Side-chain replacements in a minibinder against a phage tail assembly protein

The binder covers a mostly helical face of a bacterial phage tail assembly protein, where leucines and aromatic rings lie among charged side chains. It is an 87-residue minibinder that meets this face with its third and fourth helices. Nothing here is measured: the structures are computed, and each effect on binding is a judgment drawn from how a prediction model rates the interface.

Target sequence: MENTTKLELLFPVTVNGTTYQVLNIRRSKVKDRLAVSKLNLSDEEREIRLLSNLCEVAPEVLQELDEKDYQALQRAYLDFFK

Starting binder: SNNVKYTKKQREVLEFVLEKLKKRSGTGKEIAQEGIDRLVKLPGFPKTESSQEALAFLDNIKFAFEIFGDRRIDYIIEIIEEKLANN

Predicted complex (target, then binder):
Amino acid sequence: MENTTKLELLFPVTVNGTTYQVLNIRRSKVKDRLAVSKLNLSDEEREIRLLSNLCEVAPEVLQELDEKDYQALQRAYLDFFK
Amino acid sequence: SNNVKYTKKQREVLEFVLEKLKKRSGTGKEIAQEGIDRLVKLPGFPKTESSQEALAFLDNIKFAFEIFGDRRIDYIIEIIEEKLANN
């Protein structure tokens, strides 16, 4: 079972001069859940923080994604639960 | 990650969760918690490996609803369907 999933973006994004064509999301660990559970943020902000940590990118990268690509990222995360 | 087979009663709990999610009979978080509450009352909980695995799965489902809200309920339904098919 792979610990990471490669997600090719349909709509690449450029943030701070870096263009992202691919995101790699890893399986979450208990520490990842704990890190976002104690944040005093909105639900949407905690989601972004969790997924950006798992992708090892700044939250701004995920905030700039096309919604179709973001939904694919959410799906890749949920697929780790299968 | 796991190769444990669920008992008939454990499968019935997961099917209960699945059907309530499909009917939208509450929030996903509430329905996942209802599943957990039923699972932990089953005879033999938590002494068997399958009971611990079923709890871990429902805890993951509840956490998914905590993070995504009900925005991705259709994806979560697919996850549960696949889990039932494989375990």
């Amino acid at each position: 079972m792979e610990n990471t999933t490669k997600l090719e973006l349909l709509f690449p994004v450029t943030v701070n001069g870096t263009t992202y064509q691919v995101l790699n999301i890893r399986r979450s660990k208990v520490k990842d859940r704990l890190a976002v559970s104690k944040l005093n943020l909105s639900d949407e902000e905690r989601e972004i923080r969790l997924l950006s940590n798992l992708c090892e990118v700044a939250p701004e990268v995920l905030q700039e994604l096309d919604e179709k690509d973001y939904q694919a990222l959410q799906r890749a995360y949920l697929d780790f639960f299968k | 990650s796991n190769n444990v087979k669920y008992t008939k009663k454990q499968r019935e709990v997961l099917e209960f969760v699945l059907e309530k999610l499909k009917k939208r009979s509450g929030t996903g978080k509430e329905i996942a918690q209802e599943g957990i509450d039923r699972l932990v009352k089953l005879p033999g909980f938590p002494k068997t490996e399958s009971s611990q695995e079923a709890l871990a799965f429902l805890d993951n489902i509840k956490f998914a609803f905590e993070i995504f809200g009900d925005r991705r309920i259709d994806y979560i339904i697919e996850i549960i369907e696949e889990k039932l098919a494989n375990n």

Each trial makes a replacement in the best design so far and is compared with that design.

1. My read on F63L is a probable loss in predicted affinity. Binder Phe63, in helix 3, lies against target Arg33 and Leu50. Leucine keeps Arg33 but trades Leu50 for Phe81, and the hydrogen bond from binder Asn60 to Arg33 disappears. The ring may help hold this region in register, and it stays.

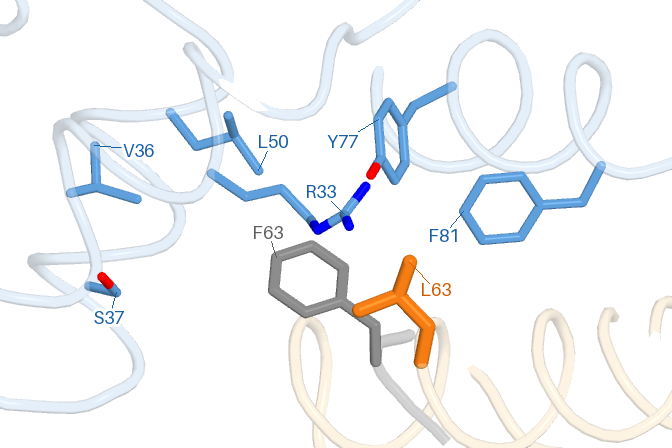
F63L near target Arg33, Leu50 and Phe81, with the old side chain gray, the new one orange and target residues blue. The close-ups each come from a single predicted structure, whose polar contacts are dashed; the discussion ignores those that don't recur across predictions.

2. Upon R71K, the complex is predicted to form more readily. Binder Arg71, in helix 4, makes salt bridges with target Glu44 and Glu47, whereas lysine pairs only with Glu47. The contacts don't explain the gain, though they suggest Glu44 is dispensable. R71K is carried forward.

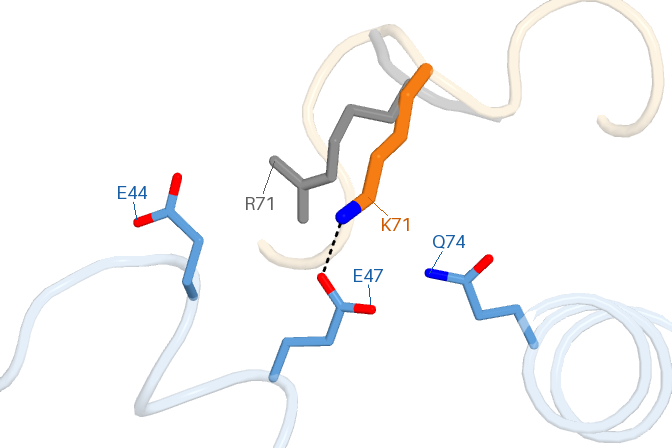
R71K with target Glu44, Glu47 and Gln74.

3. With N60A, binding drops sharply, per the model. Binder Asn60, in helix 3, hydrogen-bonds to target Arg33 and rests against Phe81. Alanine still touches the ring but has no oxygen to offer the arginine, which probably accounts for the loss. Asn60 stays.

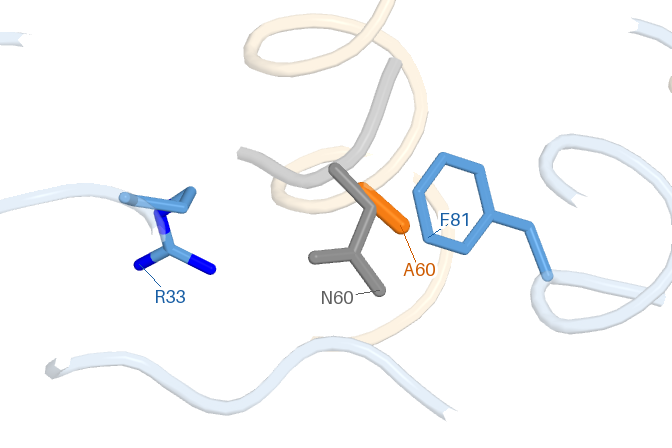
N60A with target Arg33 and Phe81.

4. In this binder, N60I greatly reduces predicted binding. The model cannot place the binder reliably, so there are no new contacts to read. Isoleucine has the bulk that alanine lacks, but it cannot accept a hydrogen bond from target Arg33 either, so polarity looks like the missing ingredient.

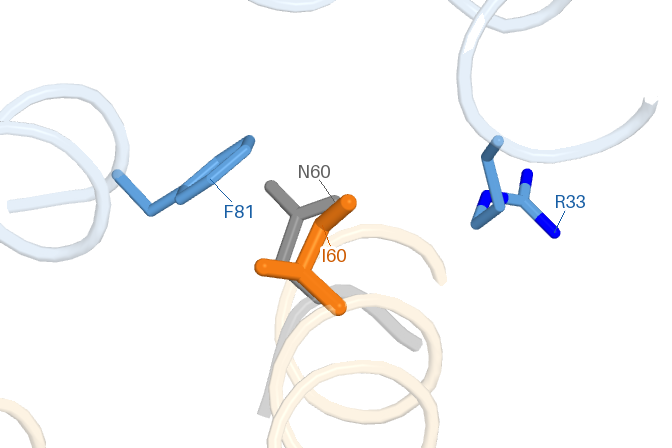
N60I beside target Arg33 and Phe81.

5. I read K71Y as a large loss in predicted affinity. The salt bridge from binder Lys71 to target Glu47 goes, and tyrosine only grazes Gln74. A neutral ring is presumably a poor substitute for a positive charge beside this glutamate. Lys71 stays.

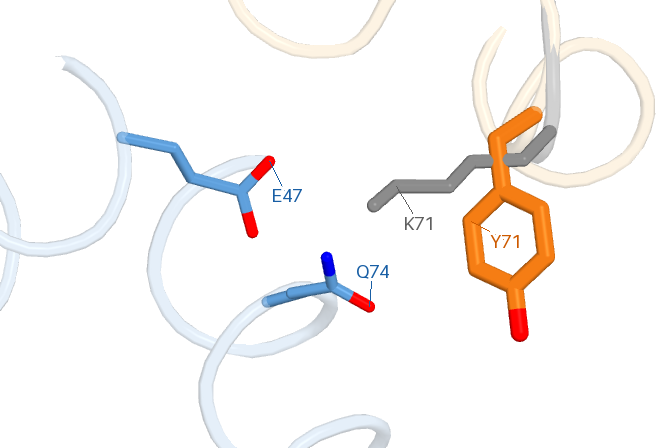
K71Y with target Glu47 and Gln74.

6. After F68Y, the modelled complex forms far less readily. Binder Phe68, in helix 3, nestles among target Glu47, Gln74, Tyr77 and Leu78, and with tyrosine no dependable binding arrangement emerges. The only addition is a hydroxyl, so I suspect the site lacks room or a polar partner for it.

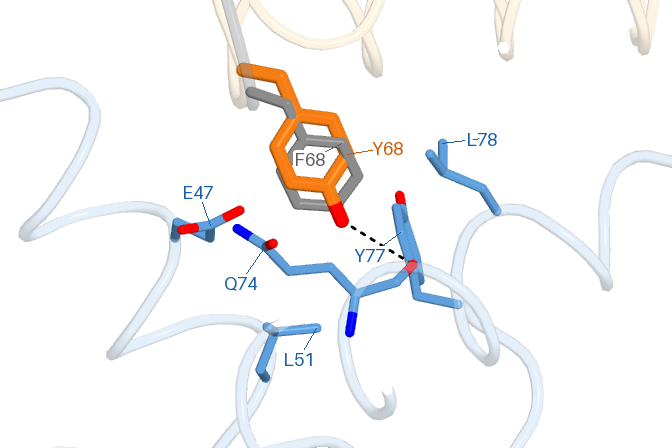
F68Y among target Glu47, Gln74, Tyr77 and Leu78.

7. Trying F63M, binding drops in the model. Like leucine, methionine touches target Arg33 and Phe81 but gives up the ring's contact with Leu50. Binder Asn60 again loses its hydrogen bond, while binder Arg72 loses its own to target Gln74 and sits near the like-charged target Arg75. Hydrophobicity alone seems insufficient here.

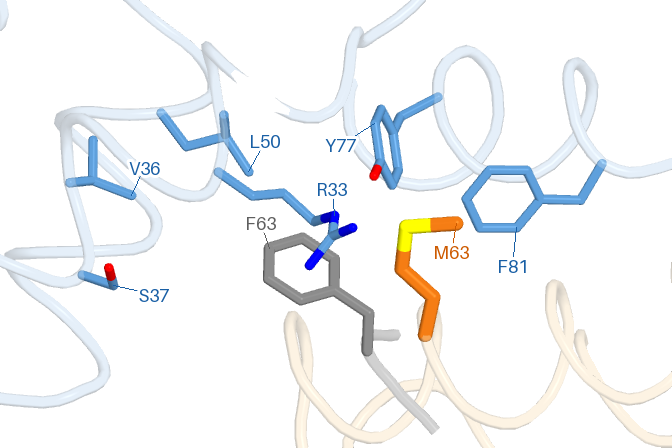
F63M with target Arg33, Leu50 and Phe81.

8. F63D reduces this binder's predicted binding. Aspartate forms a salt bridge with target Arg33, but the contact with Leu50 is lost, as is the hydrogen bond from binder Asn60. All the replacements at 63 share those losses, which suggests that a new charge pair cannot make up for the ring. Phe63 stays.

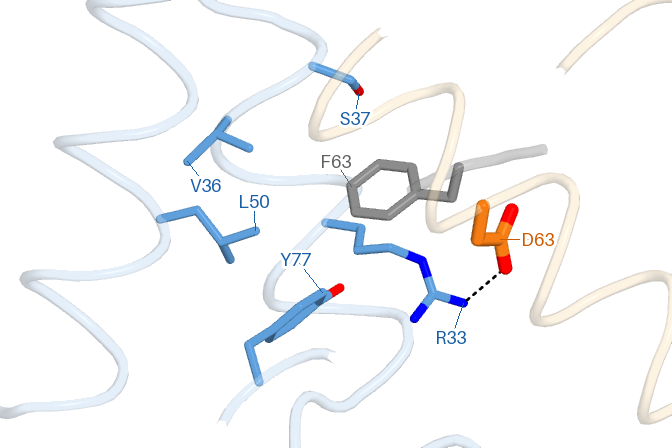
F63D with target Arg33 and Leu50.

9. My read on N60D is a probable gain in predicted affinity. The hydrogen bond from binder Asn60 to target Arg33 becomes a salt bridge, and the contact with Phe81 survives. Aspartate is nearly the same shape as asparagine, so it likely adds attraction without disturbing the fit. N60D joins R71K in the best design so far.

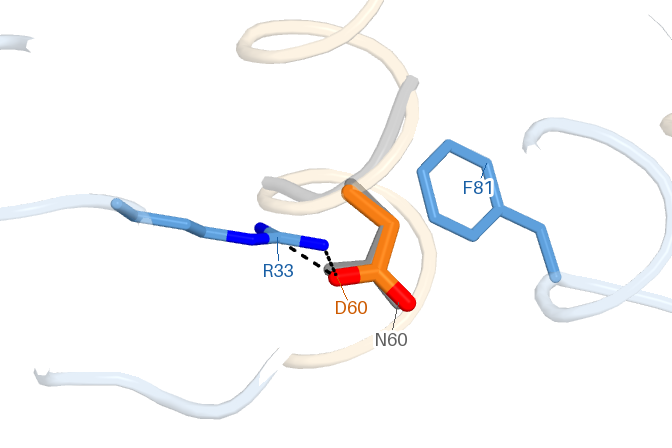
N60D with target Arg33 and Phe81.

10. Upon I76F, the complex is expected to form much less readily. Both side chains touch target Leu78 from helix 4, but their neighbors change. Binder Arg72 leaves Leu78, and binder Tyr75 loses its hydrogen bond and packing with target Asp79. The larger ring may nudge the helix out of place, and a new salt bridge from binder Glu78 to target Arg75 does not compensate. Ile76 stays.

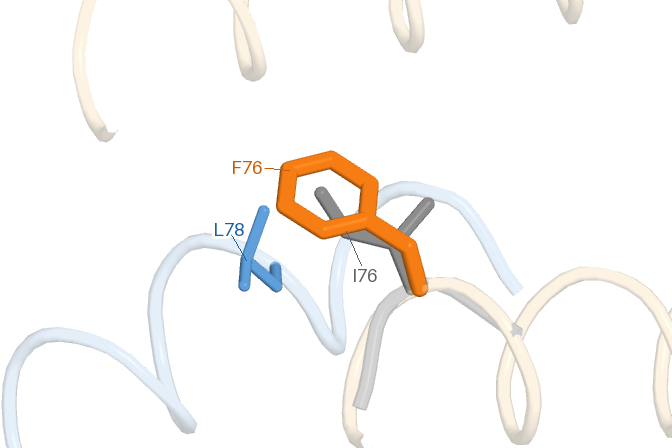
I76F with target Leu78.

11. With T27S, binding holds steady, per the model. This binder loop position has no lasting contact with the target as either residue. Binder Ile79 loses touch with target Leu78, at no evident cost. Thr27 is retained.

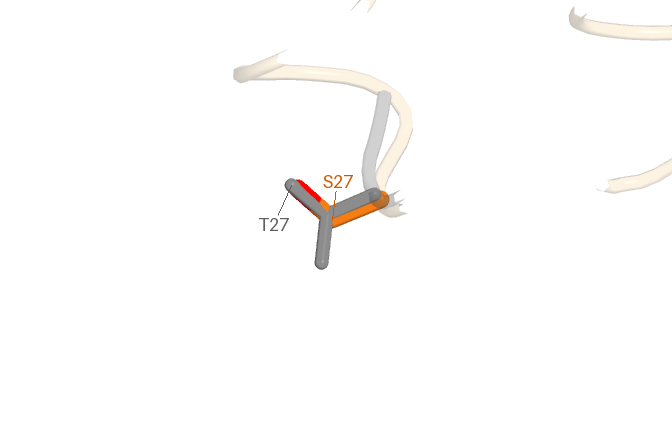
T27S, with no target residue close enough to draw.

12. In this binder, R72L boosts predicted binding. Binder Arg72, in helix 4, hydrogen-bonds to target Gln74 and leans on Leu78, while leucine gives up the bond and fits against both residues. Nonpolar packing probably suits this spot better, and removing a positive charge near target Arg75 may also help. R72L is carried forward.

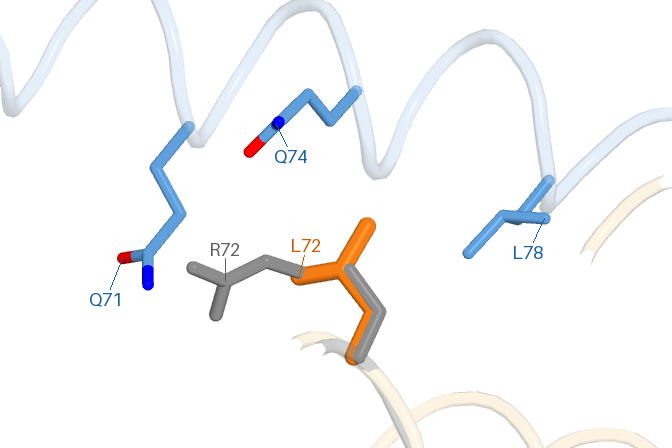
R72L with target Gln71, Gln74 and Leu78.

13. A64V reads as a probable loss in predicted affinity. Binder Ala64, in helix 3, only brushes target Leu78 and Phe81, and valine presses against both. Binder Phe68, however, loses Leu78 and picks up target Leu51. Despite the added contacts, the branched side chain may be crowding Phe68 out of position. Ala64 stays.

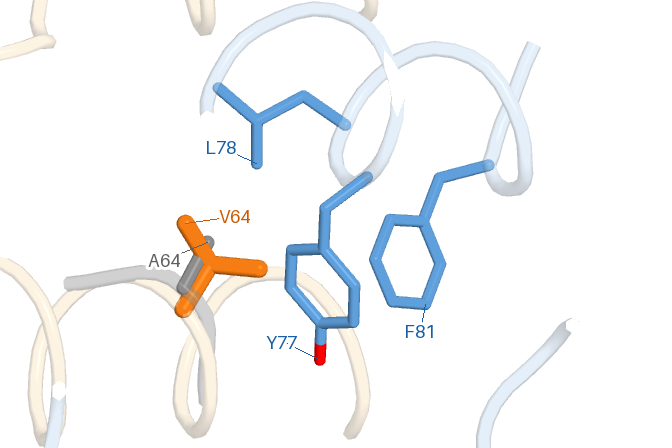
A64V with target Tyr77, Leu78 and Phe81.

14. After E82Q, the modelled complex forms about as readily. Binder Glu82, in helix 4, lies along the target's terminal Lys82 and makes a salt bridge with it. Glutamine keeps the packing and substitutes a hydrogen bond, so the charge appears unnecessary. Glu82 is retained.

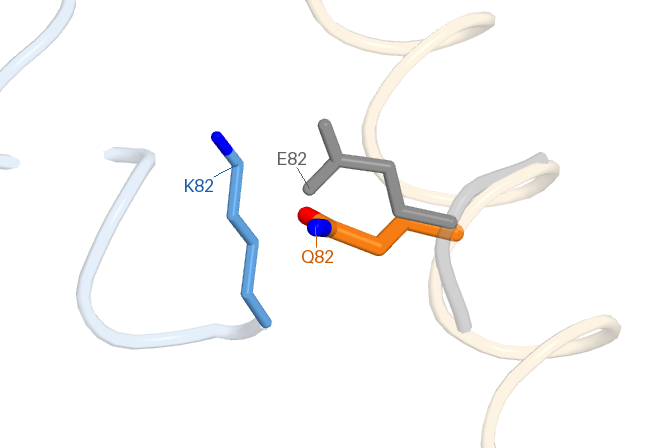
E82Q with target Lys82.

15. Trying D60Y, binding falls steeply in the model. Tyrosine keeps the contact with target Phe81 but loses the salt bridge that binder Asp60 makes with Arg33. As with alanine, touching Phe81 is apparently not enough without a short polar group to engage the arginine. Asp60 stays.

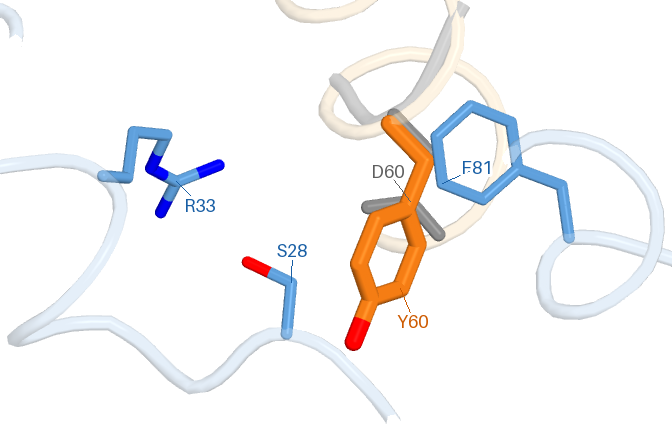
D60Y with target Ser28, Arg33 and Phe81.

16. F68L reduces this binder's predicted binding. Leucine still reaches target Glu47 and Leu78, but not Gln74 or Tyr77, which binder Phe68 also touches. Taken with the tyrosine result, this suggests a site closely matched to phenylalanine, which stays.

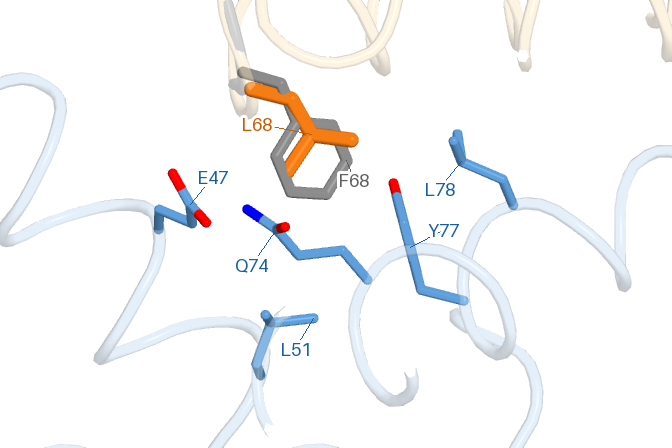
F68L among target Glu47, Gln74, Tyr77 and Leu78.

17. My read on E82D is probably no real difference in predicted affinity. The shorter aspartate loses the salt bridge that binder Glu82 makes and hardly reaches target Lys82. This pairing at the edge of the interface seems to contribute little, and Glu82 is left in place.

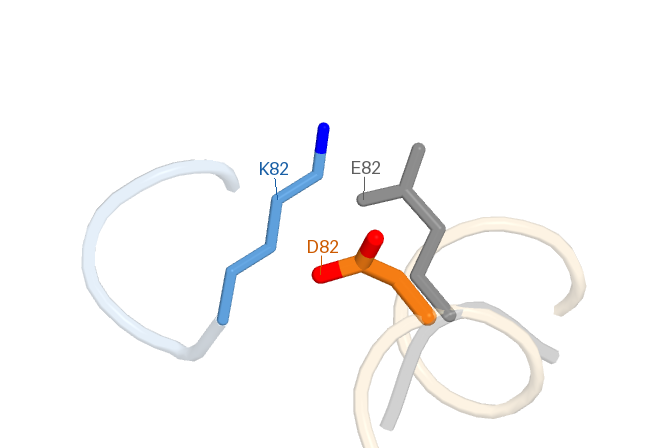
E82D with target Lys82.

18. Upon S25E, the complex is predicted to form as readily as before. Neither serine nor glutamate at this binder loop position makes a persistent contact with the target, so the added charge presumably has nothing to act on. Ser25 is retained.

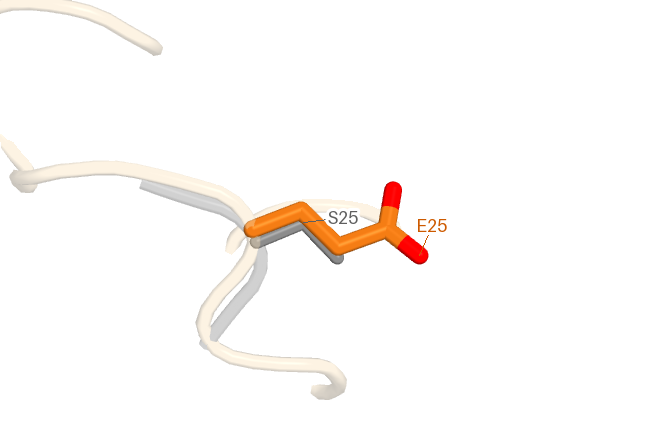
S25E, with no target residue near enough to show.

The best design overall is N60D+R71K+R72L. It is predicted to bind far better than the starting design, and its modelled interface is confident.

Final binder: SNNVKYTKKQREVLEFVLEKLKKRSGTGKEIAQEGIDRLVKLPGFPKTESSQEALAFLDDIKFAFEIFGDKLIDYIIEIIEEKLANN

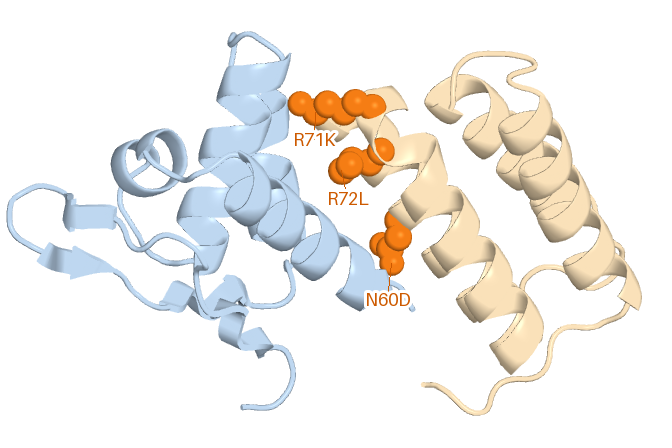
The whole final complex, with the target pale blue, the binder pale orange and the side chains that differ from the start as orange spheres.

On helix 3, the predictions favor a short acidic side chain at binder position 60, paired with target Arg33 and resting against Phe81. They favor phenylalanine at 63, spanning target Arg33 and Leu50, and again at 68, among target Glu47, Gln74, Tyr77 and Leu78. Position 64 does better small. Binder Ile67 also touches target Glu47 and Leu50, though it is untested.

On helix 4, they favor lysine at 71, facing target Glu47, with leucine at 72 and isoleucine at 76 against target Leu78. Binder Tyr75 and Ile79, also untested, add to the cover over Leu78, and Tyr75 hydrogen-bonds to target Asp79. Binder position 82 and loop positions 25 and 27 tolerate the replacements tried.

The predictions argue against nonpolar or bulky residues at 60, giving up either phenylalanine, tyrosine at 71, and extra bulk at 64 or 76. A new contact is best judged together with what its neighbors lose.